Designing a minibinder for a DUF2808 domain-containing protein

The target is a DUF2808 domain-containing protein from Actinomycetota.

Target sequence: MKKLIAALLALNLLGMAPASAHQPVDLLNSDTTPSAGPLLVDGTVSFAVRASFTKAGQKKAFRAALKEGDQLDVQYLIIDKKPENKLKNSKLPLLVITSPSGKKTTMKFTERTEFLETYSRTMYLYLSRISEVAEPGIYSFMITARTKSAITLGVGAREVPGEVLRGQ

Starting binder: DIREHARLQAEFVEKRRRVRERARRRGLGYYWVKREYGRIYAEMLPKLLAANEEYERRRRERQ

Computed backbone of the complex, before any changes:
């Protein structure tokens, strides 16, 4: 456990203050399916995808494009404030990631690691992180609320401007 | 300096953990913990900001 947490922190060193430099993308109530949601044109670019929900059962979704040889980096964070930091894991939104080939991964909550986002001076908690070689193509991200809550998903690691398309 | 920012984040987190552990051992309450968190924040935030600014300066030079 300690070695895994240290390795995940070391891996994020290349991401450089991930939350502070992430381009924000706020998911809308109309973003209910991957095709209705925004497309992150280059999923290696650092985005902060924000989702808030008023009730259980609400869905929000987006997509990200990745090329052969690209790294899929996904981080699940909550703000370290009430009420989010008091929600049981069973009450936090469920994230399912679908690869271009149709492989589904449900984000499992494997950690609870404090992170100070330096520019906003906001404490967050990392609850899960994935870093792996991507399949080329479009990844779909489906978020399903289990109660009133809000989360931030870090996608990508490159601190450069990225393009977001809506109404594809 | 990406390594320096991450090292400072780890130090920040560890200092906060030690505060919680001390509070548990000594039966110190929530307000004592909040005060100690504030002292850690005041110490560490300038260092974290400086590390970020140095990274951003070097990134701009590479453009």
């Amino acid at each position: 456990m300690k070695k895994l947490i240290a390795a995940l922190l070391a891996l994020n060193l290349l991401g450089m203050a991930p939350a502070s430099a992430h381009q924000p993308v706020d998911l809308l109530n109309s973003d209910t399916t991957p095709s209705a949601g925004p497309l992150l044109v280059d999923g290696t670019v650092s985005f902060a995808v924000r989702a808030s929900f008023t009730k259980a059962g609400q869905k929000k979704a987006f997509r990200a494009a990745l090329k052969e040889g690209d790294q899929l980096d996904v981080q699940y964070l909550i703000i370290d404030k009430k009420p989010e930091n008091k929600l049981k894991n069973s009450k936090l939104p469920l994230l399912v990631i679908t690869s271009p080939s149709g492989k589904k991964t449900t984000m499992k909550f494997t950690e609870r690691t404090e992170f100070l986002e330096t520019y906003s001076r906001t404490m967050y908690l990392y609850l899960s992180r994935i870093s792996e070689v991507a399949e080329p193509g479009i990844y779909s991200f489906m978020i399903t609320a289990r109660t009133k809550s809000a989360i931030t998903l870090g996608v990508g690691a490159r601190e450069v401007p990225g393009e977001v398309l809506r109404g594809q | 300096d990406i390594r320096e920012h991450a090292r400072l984040q780890a130090e920040f987190v560890e200092k906060r953990r030690r505060v919680r552990e001390r509070a548990r051992r000594r039966g110190l309450g929530y307000y004592w913990v909040k005060r100690e968190y504030g002292r850690i924040y005041a110490e560490m935030l300038p260092k974290l900001l400086a590390a970020n600014e140095e990274y951003e300066r070097r990134r701009r030079e590479r453009q």

Every structure and binding outcome here is a computer prediction, and none has been measured in an experiment.

1. Problem: What does L45Y/N52K, in the binder's second helix, do to the starting design? Solution: Computed binding goes up, and this candidate becomes the running best. The starting design cannot be placed reliably on the target, but now Y45 lies against target T118 and R121, hydrogen bonding to R121 and the T118 backbone. K52 rests on target Y119 and forms a salt bridge with target E159. The swaps supply a hydroxyl and a positive charge that plausibly suit these partners, though this candidate cannot divide the credit.

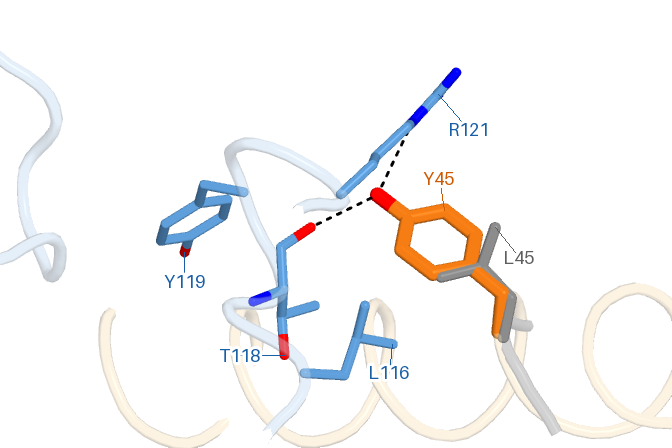
L45Y near target L116, T118, Y119 and R121, with the old side chain gray, the new one orange and target residues blue. The close-ups each come from a single predicted structure, whose polar contacts are dashed; the discussion ignores those that don't recur across predictions.

2. Problem: How does A6L/Y41F/R59E, spanning both helices, fare? Solution: It outperforms the running best in silico and replaces it. Y41 touched target L116, while F41, without the hydroxyl, meets both L116 and R121. E59 gives up the hydrogen bond from R59 to the target E159 backbone, and position 6 has no lasting contact before or after. The binder shifts, so that its E56 hydrogen bonds to target Y119 and its Q63 reaches target V160. The benefit may come from this repositioning as a whole.

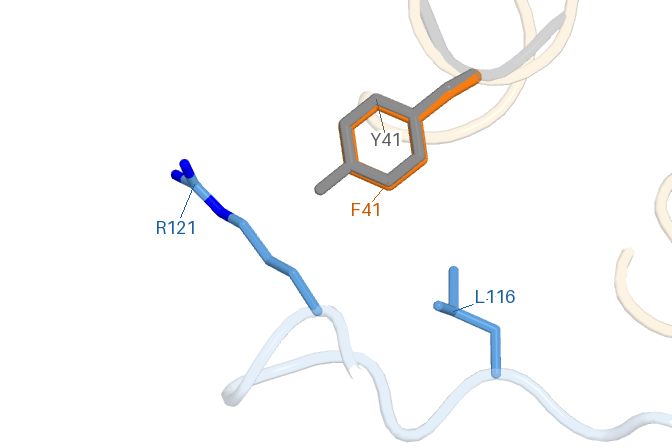
Y41F beside target L116 and R121, with the old binder overlaid on the new pose.

3. Problem: What follows from V13A in the first helix? Solution: Predicted binding is essentially unchanged, so the running best keeps V13. Valine sits against target E114, which the smaller alanine only grazes. Binder R16 gains packing against E114 and Y45 against target L116, while Q63 leaves target V160. These changes may roughly cancel.

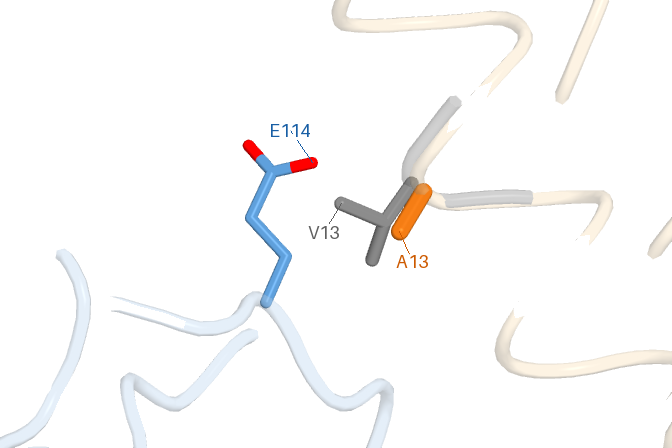
V13A beside target E114.

4. Problem: Where does D1V/Y45H/L48N leave the design? Solution: The predicted loss is large, and the swaps are dropped. In the running best, D1 is in a loop with no regular target contact, Y45 hydrogen bonds to target T118 and R121, and L48 brushes target L116 and T118. The candidate has no dependable placement to inspect. Histidine may be too short to reproduce tyrosine's bonds, and asparagine removes hydrophobic surface, but neither effect is isolated.

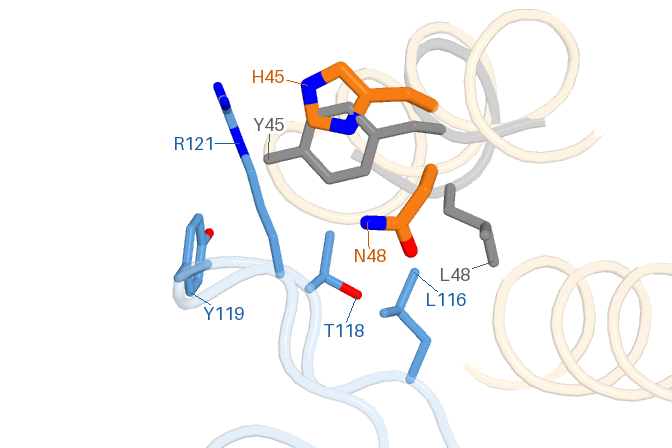
Y45H/L48N overlaid on the earlier pose, near target L116, T118, Y119 and R121.

5. Problem: What about H5F alone, early in the first helix? Solution: Computed binding goes down sharply, and H5 stays. Histidine makes only glancing contact with target T118, yet with phenylalanine the binder finds no convincing position. So light a contact does not explain the result, though the site may need a smaller or more polar ring.

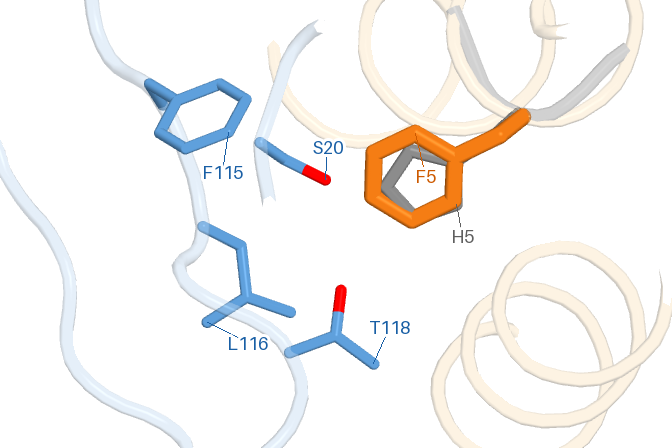
H5F overlaid on the earlier pose, near target F115, L116 and T118.

6. Problem: How does the first helix respond to Q9H/R16K? Solution: This candidate is expected to be a much weaker binder and is set aside. Q9 lay against target F115 and hydrogen bonded to the target L116 backbone, while R16 formed a salt bridge with target E114. No trustworthy complex emerges after the swaps. Histidine is still polar and lysine still positive, which suggests that geometry matters at one or both positions.

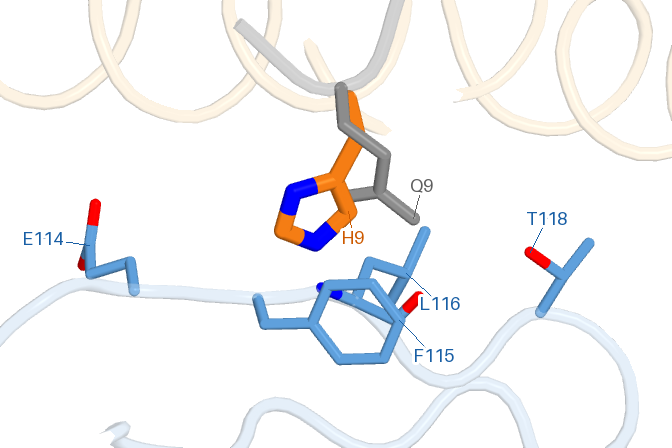
Q9H overlaid on the earlier pose, near target E114, F115 and L116.

7. Problem: What is the effect of Q9N/E11A/K52L? Solution: Predicted binding is greatly reduced, and the running best stands. Beforehand, Q9 engaged target F115 and L116, E11 had no consistent target partner, and K52 lay along target T118 and Y119. The candidate's placement is too uncertain to show new contacts. Replacing a long, charged lysine with a branched hydrocarbon could be costly, but the other swaps may contribute.

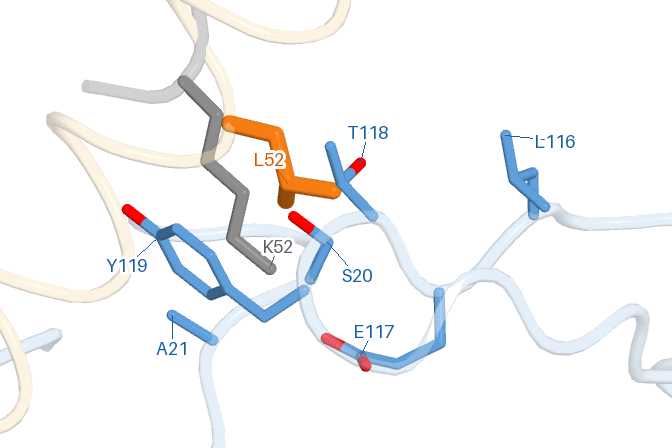
K52L overlaid on the earlier pose, near target A21, T118 and Y119.

8. Problem: What happens when Y45L restores the starting residue? Solution: The candidate underperforms in silico, so Y45 is retained. Leucine still nestles against target T118 and R121, and binder L48 gains firmer contact with T118. However, leucine's side chain cannot make the hydrogen bonds to R121 and the T118 backbone. This single swap suggests that tyrosine offers more than bulk.

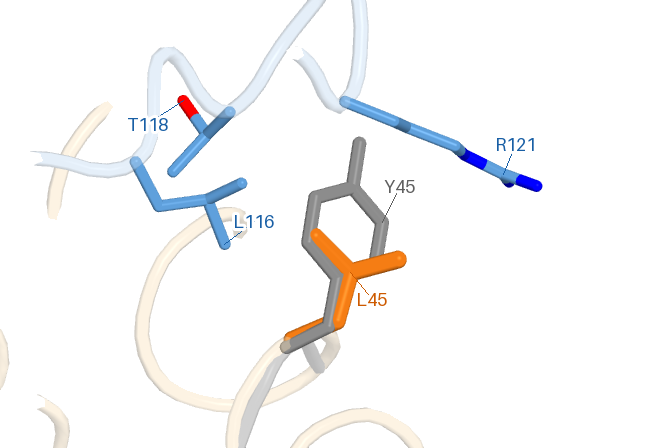
Y45L near target L116, T118 and R121, with the old binder overlaid on the new pose.

9. Problem: How does L48P/K52R/E59F, all in the second helix, compare? Solution: It brings a large predicted loss and is discarded. L48 skimmed target L116 and T118, K52 contacted target T118 and Y119, and E59 had no stable contact. The candidate yields no reliable arrangement. Proline is a natural suspect because it lacks the backbone NH that a helix uses for hydrogen bonding, although the other swaps cannot be cleared.

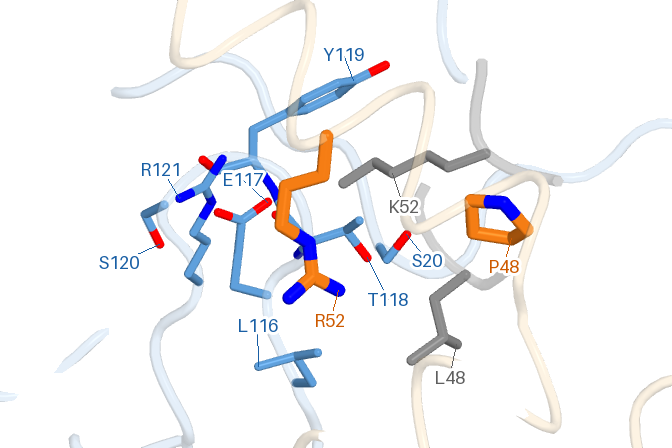
L48P/K52R overlaid on the earlier pose, near target L116, T118 and Y119.

10. Problem: What comes of Q9N/E53I, one swap in each helix? Solution: Predicted binding is improved, giving a new running best. The shorter N9 keeps the contact with target F115 and the hydrogen bond to the target L116 backbone, and adds packing against L116. I53 settles against target Y119, which E53 hardly reached, and a hydrophobic side chain may suit that ring better. The binder shifts, and its F41 loses contact with L116. Either swap could carry the gain, but asparagine at position 9 is evidently tolerable here.

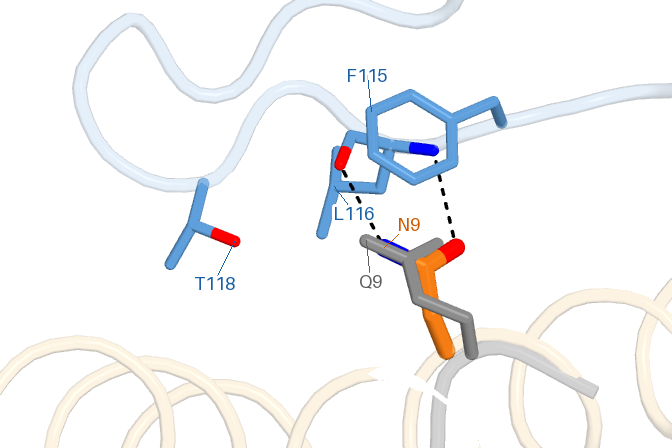
Q9N near target F115, L116 and T118, with the old binder overlaid on the new pose.

11. Problem: What does L48F/K52L/I53E do in the second helix? Solution: Computed binding falls steeply, and none of the swaps is kept. K52 had lain against target T118 and Y119 and paired with target E159, I53 had met Y119, and L48 had lightly touched target L116 and T118. The binder can no longer be positioned with confidence. Both candidates containing K52L have fared badly, which points toward a need for lysine without isolating it.

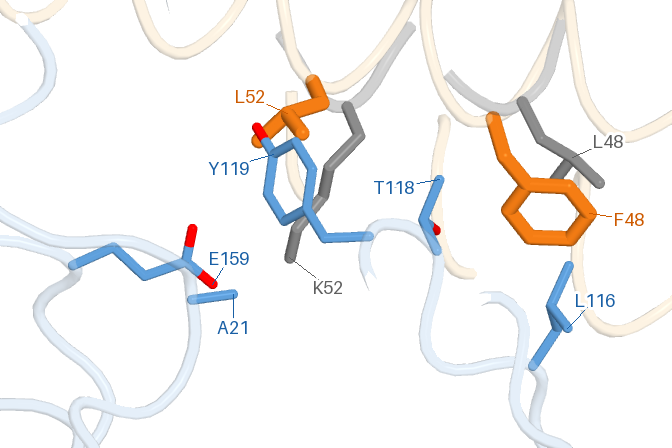
L48F/K52L overlaid on the earlier pose, near target L116, T118, Y119 and E159.

12. Problem: How does V13N, a polar swap in the first helix, turn out? Solution: The candidate is expected to be a weaker binder and is not adopted. Like valine, asparagine contacts target E114, and it even adds a hydrogen bond to that residue's backbone. The contacts alone do not account for the loss. Perhaps the bond fails to repay the cost of stripping water from the amide, or asparagine's low helix preference counts against it.

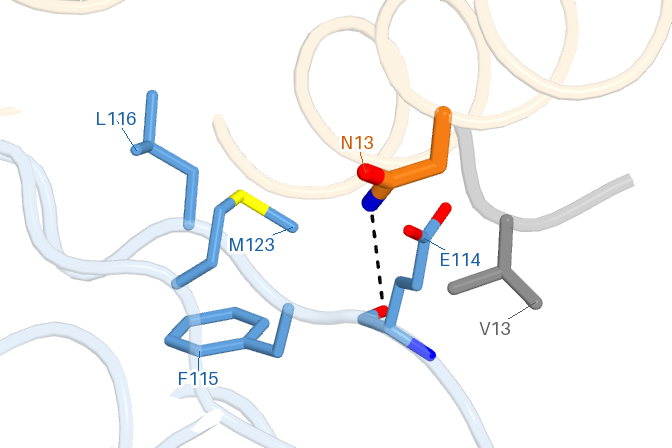
V13N near target E114, F115, L116 and M123.

13. Problem: What does V13A do now that the binder carries N9 and I53? Solution: It gives a predicted gain and joins the running best. Alanine this time maintains the contact with target E114, while binder H5 gains a hydrogen bond to target E159 and Y45 gains contact with target L116. A small, helix-favoring residue may let the shifted binder seat itself better. The same swap was neutral in candidate 3, so its value depends on the surrounding design.

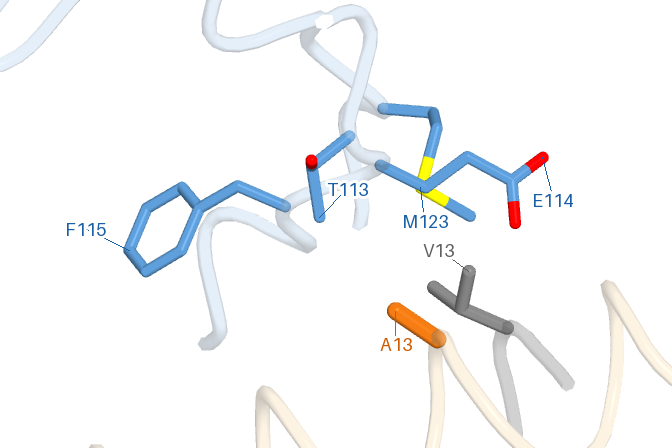
V13A near target T113, E114, F115 and M123.

14. Problem: What results from the larger side chains of L6Y/Y55W, one on each helix? Solution: Predicted binding is reduced, leaving the running best in place. Y6 leans on target F115, which L6 only brushed, and W55 contacts target E159 as Y55 did. However, the hydrogen bond from binder H5 to E159 disappears. Added bulk at either position may disturb the fit more than the extra packing helps.

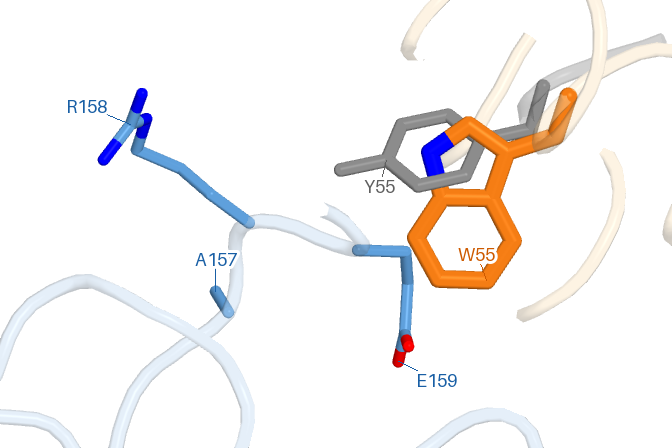
Y55W beside target A157, R158 and E159.

15. Problem: What if K52N returns this second-helix position to its starting residue? Solution: The candidate underperforms in silico by a wide margin, so K52 remains. Asparagine still touches target Y119 but loses the contact with target T118 and the salt bridge to target E159. Binder H5 also loses its bond to E159, and new packing of R16 against target E114 does not compensate. Lysine probably provides both reach and charge, consistent with the K52L results. Arginine has both too, but was tried only alongside other swaps, including a proline.

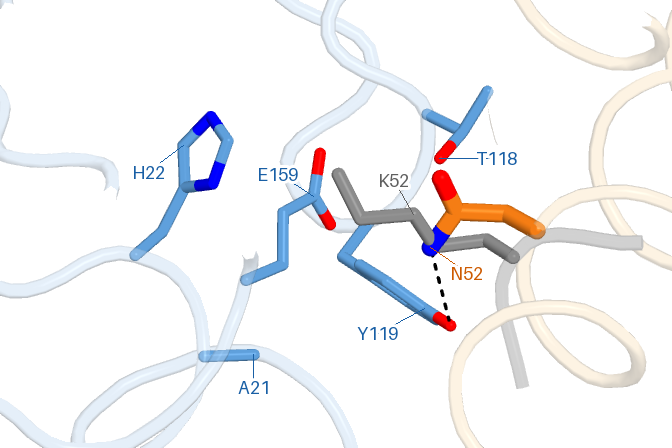
K52N near target T118, Y119 and E159.

16. Problem: How does Y30K/Y55W, in the second helix, perform? Solution: Computed binding goes down, and the swaps are left out. Position 30 has no persistent target contact with either residue, and W55 takes over the contact of Y55 with target E159. Binder R16 gains packing against target E114, but H5 again loses its bond to E159. The parallel with candidate 14 suggests that tryptophan disturbs this region, although Y55W is never tested alone.

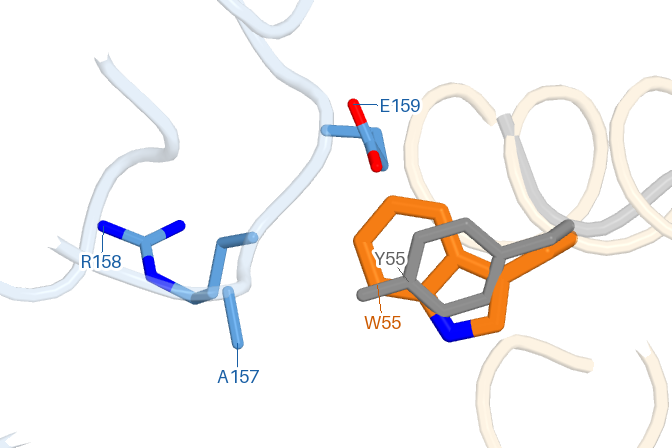
Y55W with target A157, R158 and E159.

The best design overall is candidate 13, which carries A6L/Q9N/V13A/Y41F/L45Y/N52K/E53I/R59E. It has a confidently modelled interface and is expected to be a far stronger binder than the start.

Final binder: DIREHLRLNAEFAEKRRRVRERARRRGLGYYWVKREYGRIFAEMYPKLLAAKIEYERRERERQ

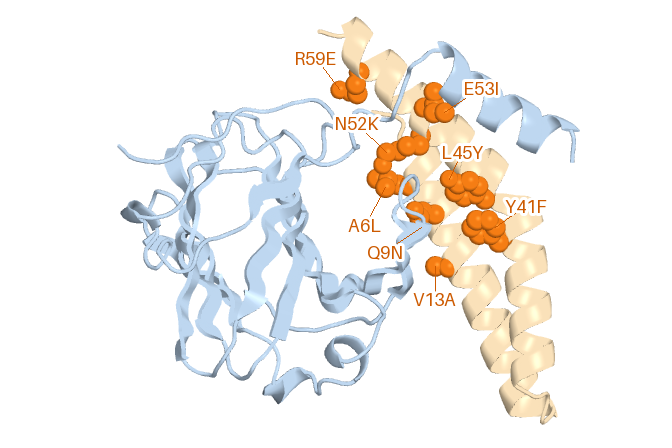
The whole final complex, with the target pale blue, the binder pale orange and side chains that differ from the start as orange spheres.

What, then, does this target want? On the binder's first helix, the predictions favor histidine at 5 to hydrogen bond with target E159, an amide at 9 for the target L116 backbone and, in the final setting, a small alanine at 13. Binder F12 provides a hydrophobic ring against target L116 and M123, while R16 and R20 form salt bridges with target E114.

On the second helix, single swaps support tyrosine at 45, which both contacts and hydrogen bonds to target T118 and R121, and lysine at 52, which runs along target T118 and Y119 to pair with E159. Binder L49 and E56 also engage Y119, Y55 lies against E159, and the terminal Q63 meets target V160. E56 does place a like charge close to E159, a possible liability that remains untested.

The predictions argue against phenylalanine at binder position 5, asparagine at 13 or 52, and leucine at 45. Less directly, since they come only in combinations, proline at 48, leucine at 52 and tryptophan at 55 also look worth avoiding. Overall, the predictions favor side chains that combine close packing with a well-placed hydrogen bond or charge over those that simply add bulk.